Side-chain edits at an antibody interface with a clostridial baseplate protein

The target is a baseplate J/gp47 family protein from Clostridium sp. JS66, possibly a single domain of it. Its site combines a strand near the C terminus with a neighbouring strand, loop and helix. The binder is an antibody Fv with a heavy chain (HC) and a light chain (LC), each numbered sequentially. All complexes described here are modelled, and the outcomes drawn from them are predictions rather than measurements.

Target sequence: MFLNDKTIRPLTDKVEVKAPLTVSYSINLTYYISNDNLGMIERIQNEVNTAIQDFILWQKSKIGRDINPSILISNIVSAGASRADVISPIFTSLADNQVASLNTTTINYGGTIYG

Starting design: VH: QVQLQESGPGLVKPSETLSLTCTVSGGSINLNKFAWGWIRQPPGKGLEWIGSIAKGGKTYYNPSLKSRVTISVDTSKNQFSLKMNSMTAADTAVYYCARLNPARRRNSPRQFLDSVLYWGQGTLVTVSS VL: QSALTQPPSVSGAPGQRVAISCTGSSANIGADSKFHWYQQLPRTAPKLLIYGNNKRFSGVPDRFSGSQSGTSASLVITGLQPEDEADYFCQSYDLRLNALVFGTGTKVTVL

Here is the predicted structure of the unmutated complex.
């Protein structure tokens, strides 16, 4: 009388991997270069573009990484800008199953600034 | 390193239209980054700003020349151009193309076209019958 | 039509000091104006020398200095050298007209 198999293998033989949910963000900012750096404007502009690309890659490289505009501003200033005015992104907390995904990018150069 | 080179006719007859082109190399025309313009110098005389094209394709012209000047850009050719109608002998000059730096003061949201870092070599345009 | 007036010429012997004035003659050249200076060697395009009133562009010797007072600016060359013989132009921006304005130009002669 063998109506039921009461032995069930543990589910530990199967591993389930789920793709993270995406959280969309956009970049919209204006940056400025000190007038003291007039001769280096194009070099600094290139470094700022690289710094923003580095932020984009870094932002999506870890699940659950908060979207933090302060880090974006820090990257831009470290690249040689004197100021960055960020309209977007705003700070956004991400859950452990969420990852940031870039939608649109608008990067304005505001010219040199006298200070 | 950005370089600018003027091209166009060296001789224009009175009442005709001057057409000059500035070819940019070593960098791209990007109106979101810089403004681009024309400055002239009559032989033995001073410099006169003609006009500029800036962000959003907005044009600015010397009020004394505005009625007869048009500046345009062709980003696909990396060029910008000057057209000046109704040429007279008084328009005989060396014509320079230039890249202008947008700037602002700390306490003002208003941008202005500040200094001229890069100049073309200049091309002499003579207006003669 | 120039809103910026410069003396037509100044001269000095090698090693001496010369000064070039740039006087605002338009109500639109205000005390907040930024002045730039260009050197033009014979048969060449102008090149930026001083910007933002008093900043030397890259490669400009420290014998060149600029200053601003009210609606006027000044370029000073100390230790005058033969290679400084050139035309010098000031430049500013008229915010009301959205127009670049160049000075009338000054020829510097080294005696």
């Amino acid at each position: 009388m063998f109506l039921n198999d009461k032995t069930i293998r543990p589910l530990t033989d199967k591993v389930e991997v789920k793709a993270p949910l995406t959280v969309s963000y956009s970049i919209n900012l204006t940056y400025y270069i000190s007038n003291d750096n007039l001769g280096m404007i194009e070099r600094i502009q290139n470094e700022v573009n690289t710094a923003i690309q580095d932020f984009i890659l870094w932002q999506k490289s870890k699940i659950g990484r908060d979207i933090n505009p302060s880090i974006l501003i820090s990257n831009i200033v470290s690249a040689g800008a004197s100021r960055a005015d960020v309209i977007s992104p705003i700070f956004t907390s991400l859950a452990d199953n969420q990852v940031a995904s870039l939608n649109t990018t608008t990067i304005n150069y505001g010219g040199t600034i006298y200070g | 390193q950005v370089q600018l080179q003027e091209s166009g006719p060296g001789l224009v007859k009175p009442s005709e239209t001057l057409s000059l082109t500035c070819t940019v190399s070593g960098g791209s025309i990007n109106l979101n980054k810089f403004a681009w313009g024309w400055i002239r110098q009559p032989p033995g005389k001073g410099l006169e700003w003609i006009g500029s094209i800036a962000k959003g394709g907005k044009t600015y012209y010397n009020p004394s020349l505005k009625s007869r000047v048009t500046i345009s850009v062709d980003t696909s050719k990396n060029q910008f151009s000057l057209k000046m109608n109704s040429m007279t002998a008084a328009d005989t000059a060396v014509y320079y193309c230039a890249r202008l730096n947008p700037a602002r003061r700390r306490n003002s949201p208003r941008q202005f076209l500040d200094s001229v870092l890069y100049w073309g070599q200049g091309t002499l345009v003579t207006v003669s019958s | 039509q120039s809103a910026l007036t410069q003396p037509p010429s100044v001269s000095g012997a090698p090693g001496q000091r010369v000064a070039i004035s740039c006087t605002g003659s338009s109500a639109n050249i205000g005390a907040d104006s930024k002045f730039h200076w260009y050197q033009q060697l014979p048969r060449t395009a102008p090149k930026l020398l001083i910007y933002g009133n008093n900043k030397r562009f890259s490669g400009v010797p420290d014998r060149f200095s600029g200053s601003q007072s009210g609606t006027s600016a000044s370029l000073v060359i100390t230790g005058l050298q033969p290679e400084d013989e050139a035309d010098y132009f000031c430049q500013s921006y008229d915010l009301r007209l959205n127009a670049l304005v160049f000075g009338t130009g000054t020829k510097v002669t080294v005696l």

At the start, CDR-H3 pairs its backbone with that of target Thr112 and Tyr114. CDR-H1 meets the target helix at Ile41, Glu42 and Gln45, while CDR-L2 and the adjoining framework cover the target loop from Asn35 to Gly39. Each round edits the running best and is compared with it.

The first round puts leucine in place of HC Lys33, which lies against target Gln45, and proline in place of HC Ser115, which grazes target Leu38. The pair is predicted to improve binding and becomes the running best. The leucine reaches target Tyr109 as well as Gln45, and both the proline and HC Leu117 settle against Leu38, although HC Arg106 and Asp114 lose contacts with target Tyr114. Added nonpolar packing probably explains the gain, but neither edit can be credited alone.

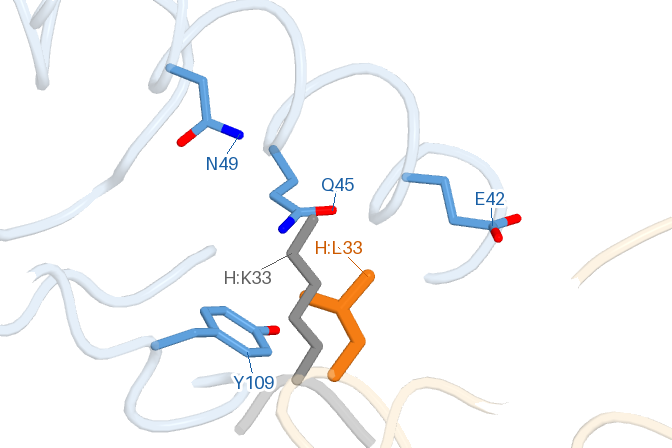
Leucine in place of HC Lys33 near target Glu42, Gln45, Asn49 and Tyr109, with the old side chain gray, the new one orange and target residues blue. Only one of the repeated predictions is pictured each time, with dashes for its possible hydrogen bonds; the text follows the consensus of the predictions, so the two can differ.

The second round tries tyrosine in place of HC Asn101 and phenylalanine in place of LC Tyr51. The CDR-H3 asparagine touches target Leu38 and hydrogen-bonds to Thr112; the framework tyrosine rests on target Asn35 and Leu38 and hydrogen-bonds to that loop's backbone. The variant ranks far worse and is dropped. It cannot be placed reliably on the target, so its contacts are unknown. Crowding at HC 101 and loss of the LC tyrosine's hydroxyl are both plausible causes.

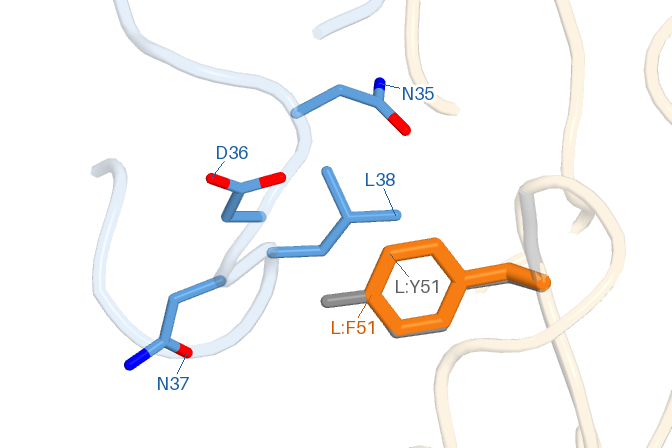
Phenylalanine in place of LC Tyr51, overlaid on the earlier design's pose beside target Asn35, Asp36, Asn37 and Leu38.

Next comes isoleucine in place of HC Pro102, whose backbone hydrogen-bonds to target Thr112. The modelled interaction gets stronger, and the edit is kept. Isoleucine preserves the backbone bonding and lies over target Gly111, while HC Lys55 gains a hydrogen bond to target Asn108. Glycine leaves the face of a backbone exposed, and a branched nonpolar side chain seems well suited to cover it.

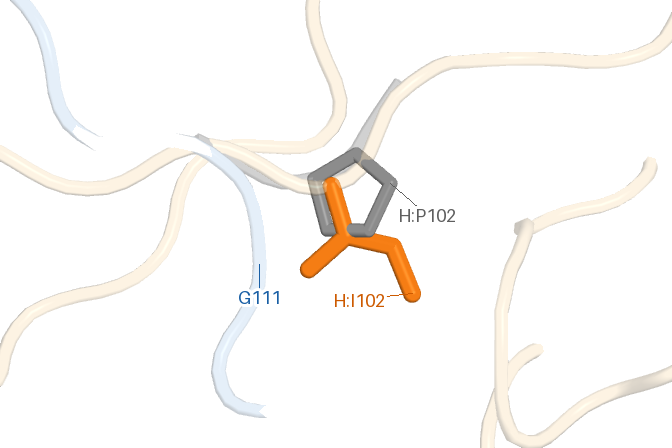
Isoleucine in place of HC Pro102, beside target Gly111.

The fourth round places isoleucine in place of HC Phe112, a CDR-H3 residue that now only brushes target Tyr114. The ranking is about the same, so phenylalanine stays. Isoleucine makes equally slight contact, suggesting that the aromatic ring contributes little here.

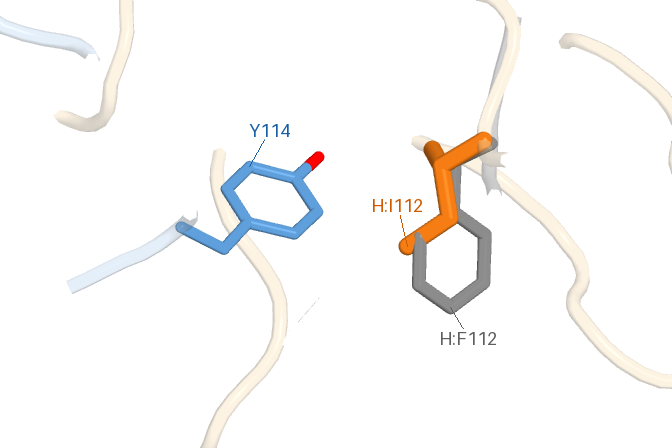
Isoleucine in place of HC Phe112, near target Tyr114.

The fifth round combines histidine in place of that same HC Phe112 with serine in place of LC Leu95, a CDR-L3 residue without lasting target contact. This design is predicted to bind more tightly, and both edits carry forward. Histidine still only skims target Tyr114, and serine stays clear of the target. Elsewhere, HC Arg104 gains packing with target Ile113, HC Arg105 meets Tyr114 as HC Ala103 leaves it, and HC Arg106 recovers its backbone bond to Tyr114. The benefit may come indirectly from a reseated CDR-H3, since the edited residues' own contacts do not explain it.

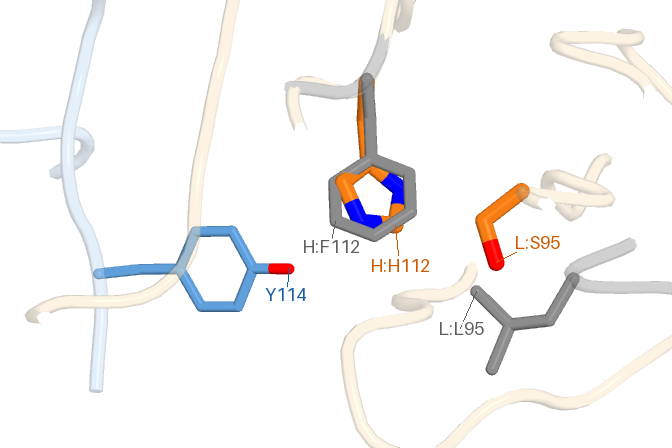
Histidine in place of HC Phe112 and serine in place of LC Leu95, with target Tyr114.

The sixth round introduces proline in place of HC Leu33, which touches target Gln45 and Tyr109, and tyrosine in place of HC Arg99, the salt-bridge partner of target Glu42. Together they are predicted to impair binding severely, and neither is kept. Proline retains only Tyr109, and tyrosine finds no stable partner. HC Phe34 also loses target Glu42, and LC Lys55 parts from target Asp36. Losing the salt bridges to these acidic residues is a likely cost, although proline may also distort CDR-H1.

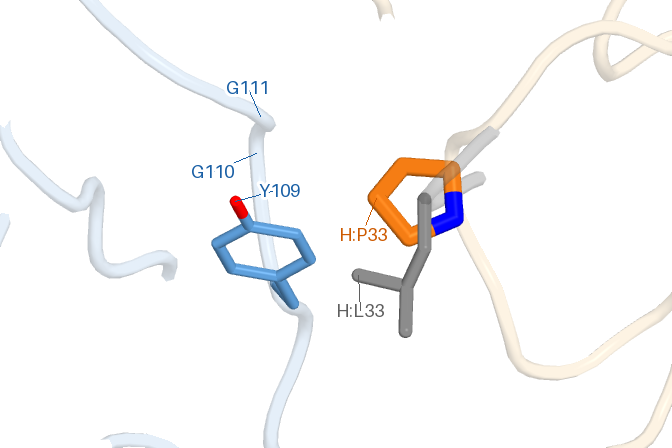
Proline in place of HC Leu33, with the old binder overlaid on the new pose near target Tyr109, Gly110 and Gly111.

In the seventh round, CDR-H3 receives leucine in place of HC Arg104 and valine in place of HC Asn107. The arginine lies against target Tyr32 and Ile113 and pairs with the backbone of Thr112 and Tyr114; the asparagine just reaches target Arg83. The modelled interaction gets much weaker, leaving the running best unchanged. Leucine keeps the packing and the Thr112 bond but not the Tyr114 bond, valine makes no lasting contact, and HC Arg105 and Arg106 release the target's C terminus. Retaining nonpolar packing apparently cannot make up for a frayed strand pairing.

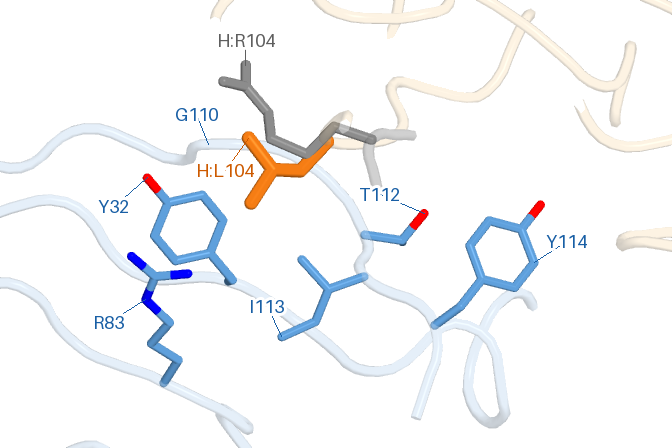
Leucine in place of HC Arg104, among target Tyr32, Arg83, Thr112, Ile113 and Tyr114.

The eighth round puts phenylalanine in place of HC Asn32, at the fringe of target Tyr109, and alanine in place of HC Ile102, which covers target Gly111. The result ranks far worse and is set aside. Phenylalanine remains peripheral, while alanine keeps the backbone bonding to target Thr112 but falls short of Gly111. That lost packing is a reasonable explanation, though a cost from the phenylalanine cannot be excluded.

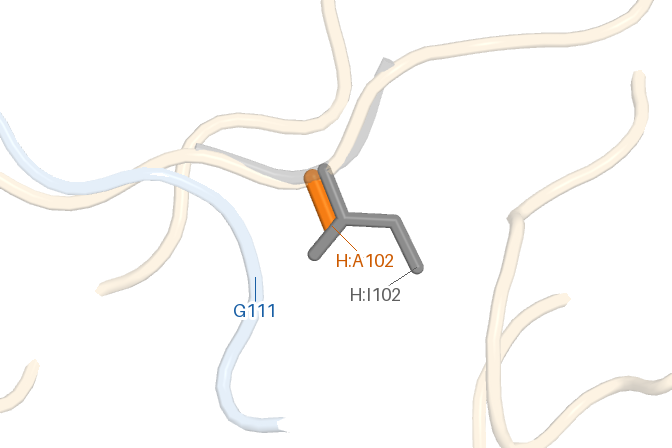
Alanine in place of HC Ile102, beside target Gly111.

Histidine in place of LC Phe57 follows, at a CDR-L2 position that leans on target Leu38. Predicted binding is essentially unchanged, and the edit is not adopted. Histidine has no persistent target contact, which suggests that this particular contact with Leu38 is dispensable.

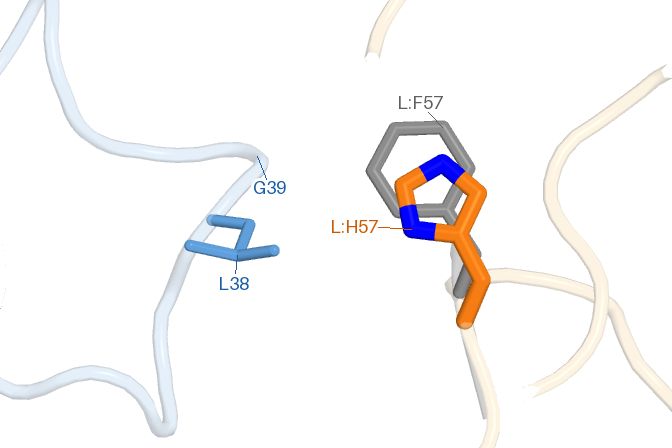
Histidine in place of LC Phe57, near target Leu38 and Gly39.

The tenth round tests lysine in place of HC Ile102, the residue over target Gly111. The variant is predicted to bind more weakly, so isoleucine remains. Lysine keeps the Gly111 contact and backbone bonding and even reaches target Tyr109. However, HC Arg104 now sits near the like charge of target Arg83, and hydrogen bonds from HC Arg106 to target Gly115 and from LC Tyr51 to target Asp36 disappear. Further positive charge may be unwelcome in this arginine-rich loop.

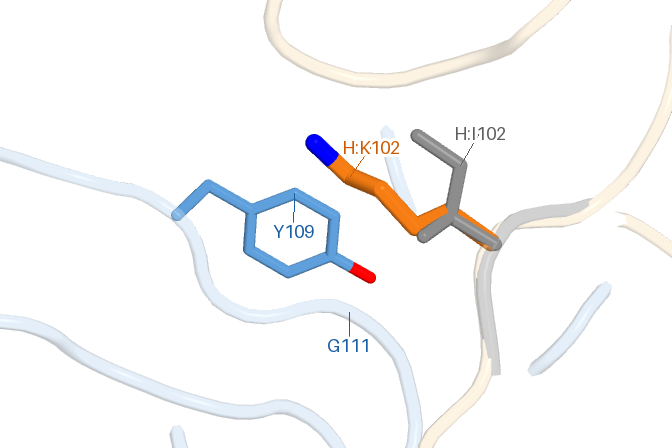
Lysine in place of HC Ile102, with target Tyr109 and Gly111.

The eleventh round has threonine in place of HC Asn101, which hydrogen-bonds to target Thr112. It ranks worse and is discarded. Threonine touches target Leu38 but lacks that bond, and HC Arg105 and Arg106 lose their hold on target Tyr114 and Gly115. The asparagine amide probably helps align the loop along the strand in a way that the shorter, branched threonine cannot.

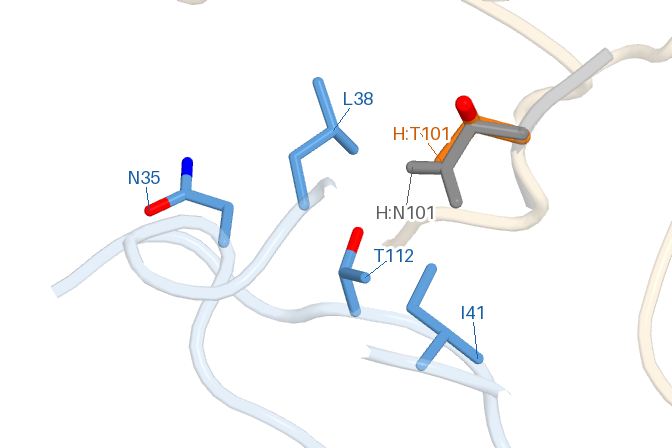
Threonine in place of HC Asn101, among target Asn35, Leu38, Ile41 and Thr112.

In CDR-L1, the twelfth round puts phenylalanine in place of LC Asp32, whose backbone hydrogen-bonds to target Tyr114, and arginine in place of LC Ser33, which has no regular partner on the target. The modelled interaction is about as strong as before, and the running best stands. Neither new residue engages the target steadily, so this edge of the interface appears tolerant.

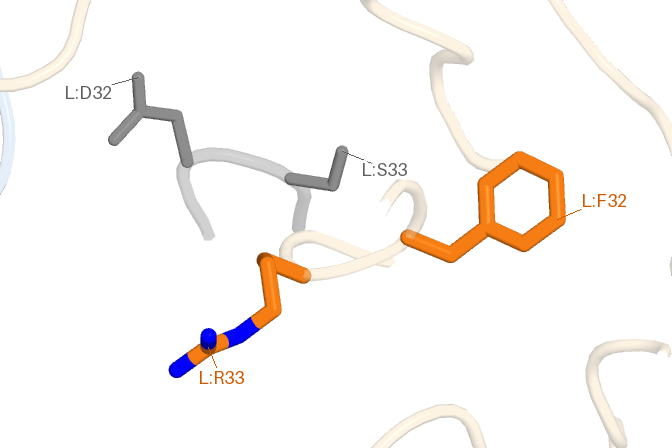
Phenylalanine in place of LC Asp32 and arginine in place of LC Ser33, with the old binder overlaid on the new pose and no target residue near enough to draw.

The thirteenth round pairs valine in place of HC Phe34, which rests on target Ile41 and Glu42, with lysine in place of the noncontacting LC Ser33. These edits are predicted to impair binding and are not retained. Neither new side chain holds a target contact, and HC Arg104 loses target Ile113. Valine is probably too short to reach the helix, although its effect is not separated from that of the lysine.

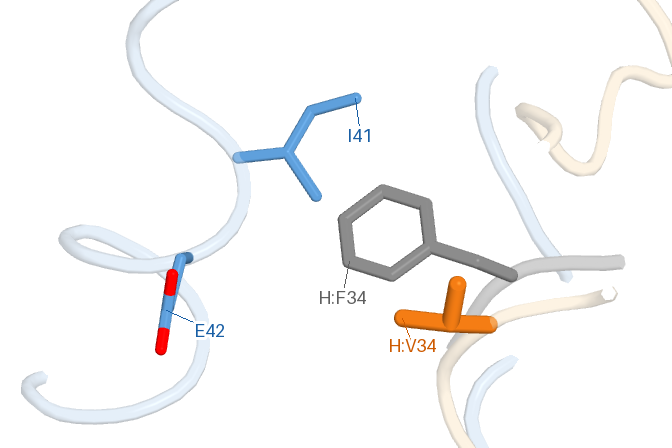
Valine in place of HC Phe34, near target Ile41 and Glu42.

The fourteenth round brings methionine in place of HC Ala103, which lightly touches target Asn35 and Thr112, and arginine in place of HC Pro115, which sits against target Leu38. The design is predicted to bind far more weakly and is rejected. Methionine packs against target Thr112 and Tyr114, and arginine keeps Leu38 while hydrogen-bonding to Asn35. Yet HC Ile102 leaves target Gly111, and target Tyr114 loses both its backbone bond with HC Arg104 and its packing with HC Arg105. The larger side chains seem to gain their contacts by displacing the loop.

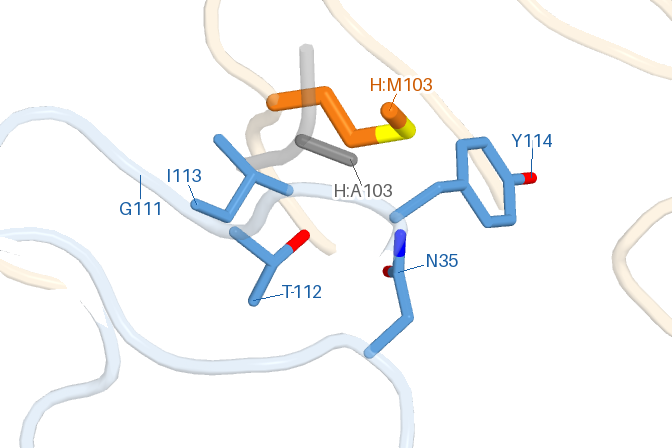
Methionine in place of HC Ala103, with target Asn35, Gly111, Thr112, Ile113 and Tyr114.

The fifteenth round puts tryptophan in place of HC Asn101, the hydrogen-bond partner of target Thr112. It ranks far worse, and asparagine stays. No dependable arrangement of the complex emerges, as with the earlier variant carrying tyrosine here. Taken with the threonine result, this suggests a confined position that needs both modest size and a well-placed polar group.

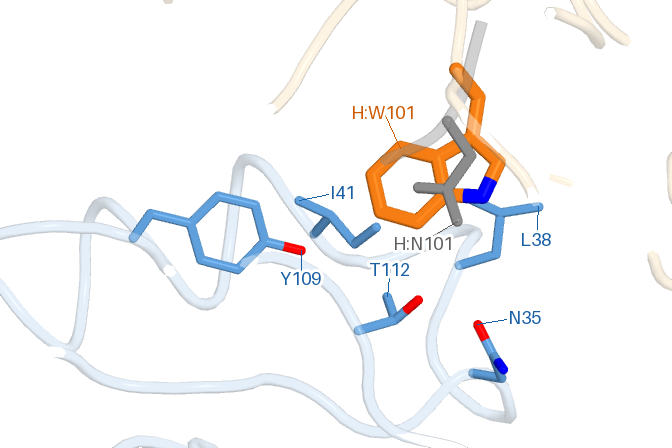
Tryptophan in place of HC Asn101, with target Asn35, Leu38, Ile41, Tyr109 and Thr112.

The best design overall is that of the fifth round, carrying HC Leu33, Ile102, His112 and Pro115 with LC Ser95. It ranks far better than the start, and its interface is predicted with confidence.

Final design: VH: QVQLQESGPGLVKPSETLSLTCTVSGGSINLNLFAWGWIRQPPGKGLEWIGSIAKGGKTYYNPSLKSRVTISVDTSKNQFSLKMNSMTAADTAVYYCARLNIARRRNSPRQHLDPVLYWGQGTLVTVSS VL: QSALTQPPSVSGAPGQRVAISCTGSSANIGADSKFHWYQQLPRTAPKLLIYGNNKRFSGVPDRFSGSQSGTSASLVITGLQPEDEADYFCQSYDSRLNALVFGTGTKVTVL

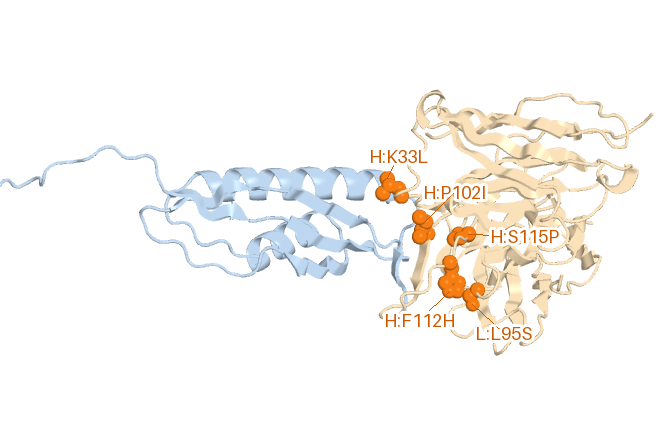
The whole final complex, with the target pale blue, the binder pale orange and side chains that differ from the start as orange spheres.

The predictions favor a binder whose CDR-H3 backbone, at HC 102, 104 and 106, stays paired with target Thr112 and Tyr114. Asparagine suits HC 101, where it bonds to Thr112, and a branched nonpolar residue suits HC 102, over target Gly111. Evidence from paired edits is less direct, but it supports leucine at HC 33 against target Gln45 and Tyr109, an aromatic ring at HC 34 on the helix, a small residue at HC 103 and proline at HC 115 against target Leu38. The favored designs also keep HC Arg104 on target Tyr32, HC Arg99 and LC Lys55 opposite target Glu42 and Asp36, and LC Tyr51 bonded to the target loop's backbone.

LC 32, 33 and 57 appear more permissive, as does HC 112. The predictions disfavor bulky rings or threonine at HC 101, positive charge and probably a very short side chain at HC 102, and edits that add local contacts while loosening CDR-H3 from the target's terminal strand.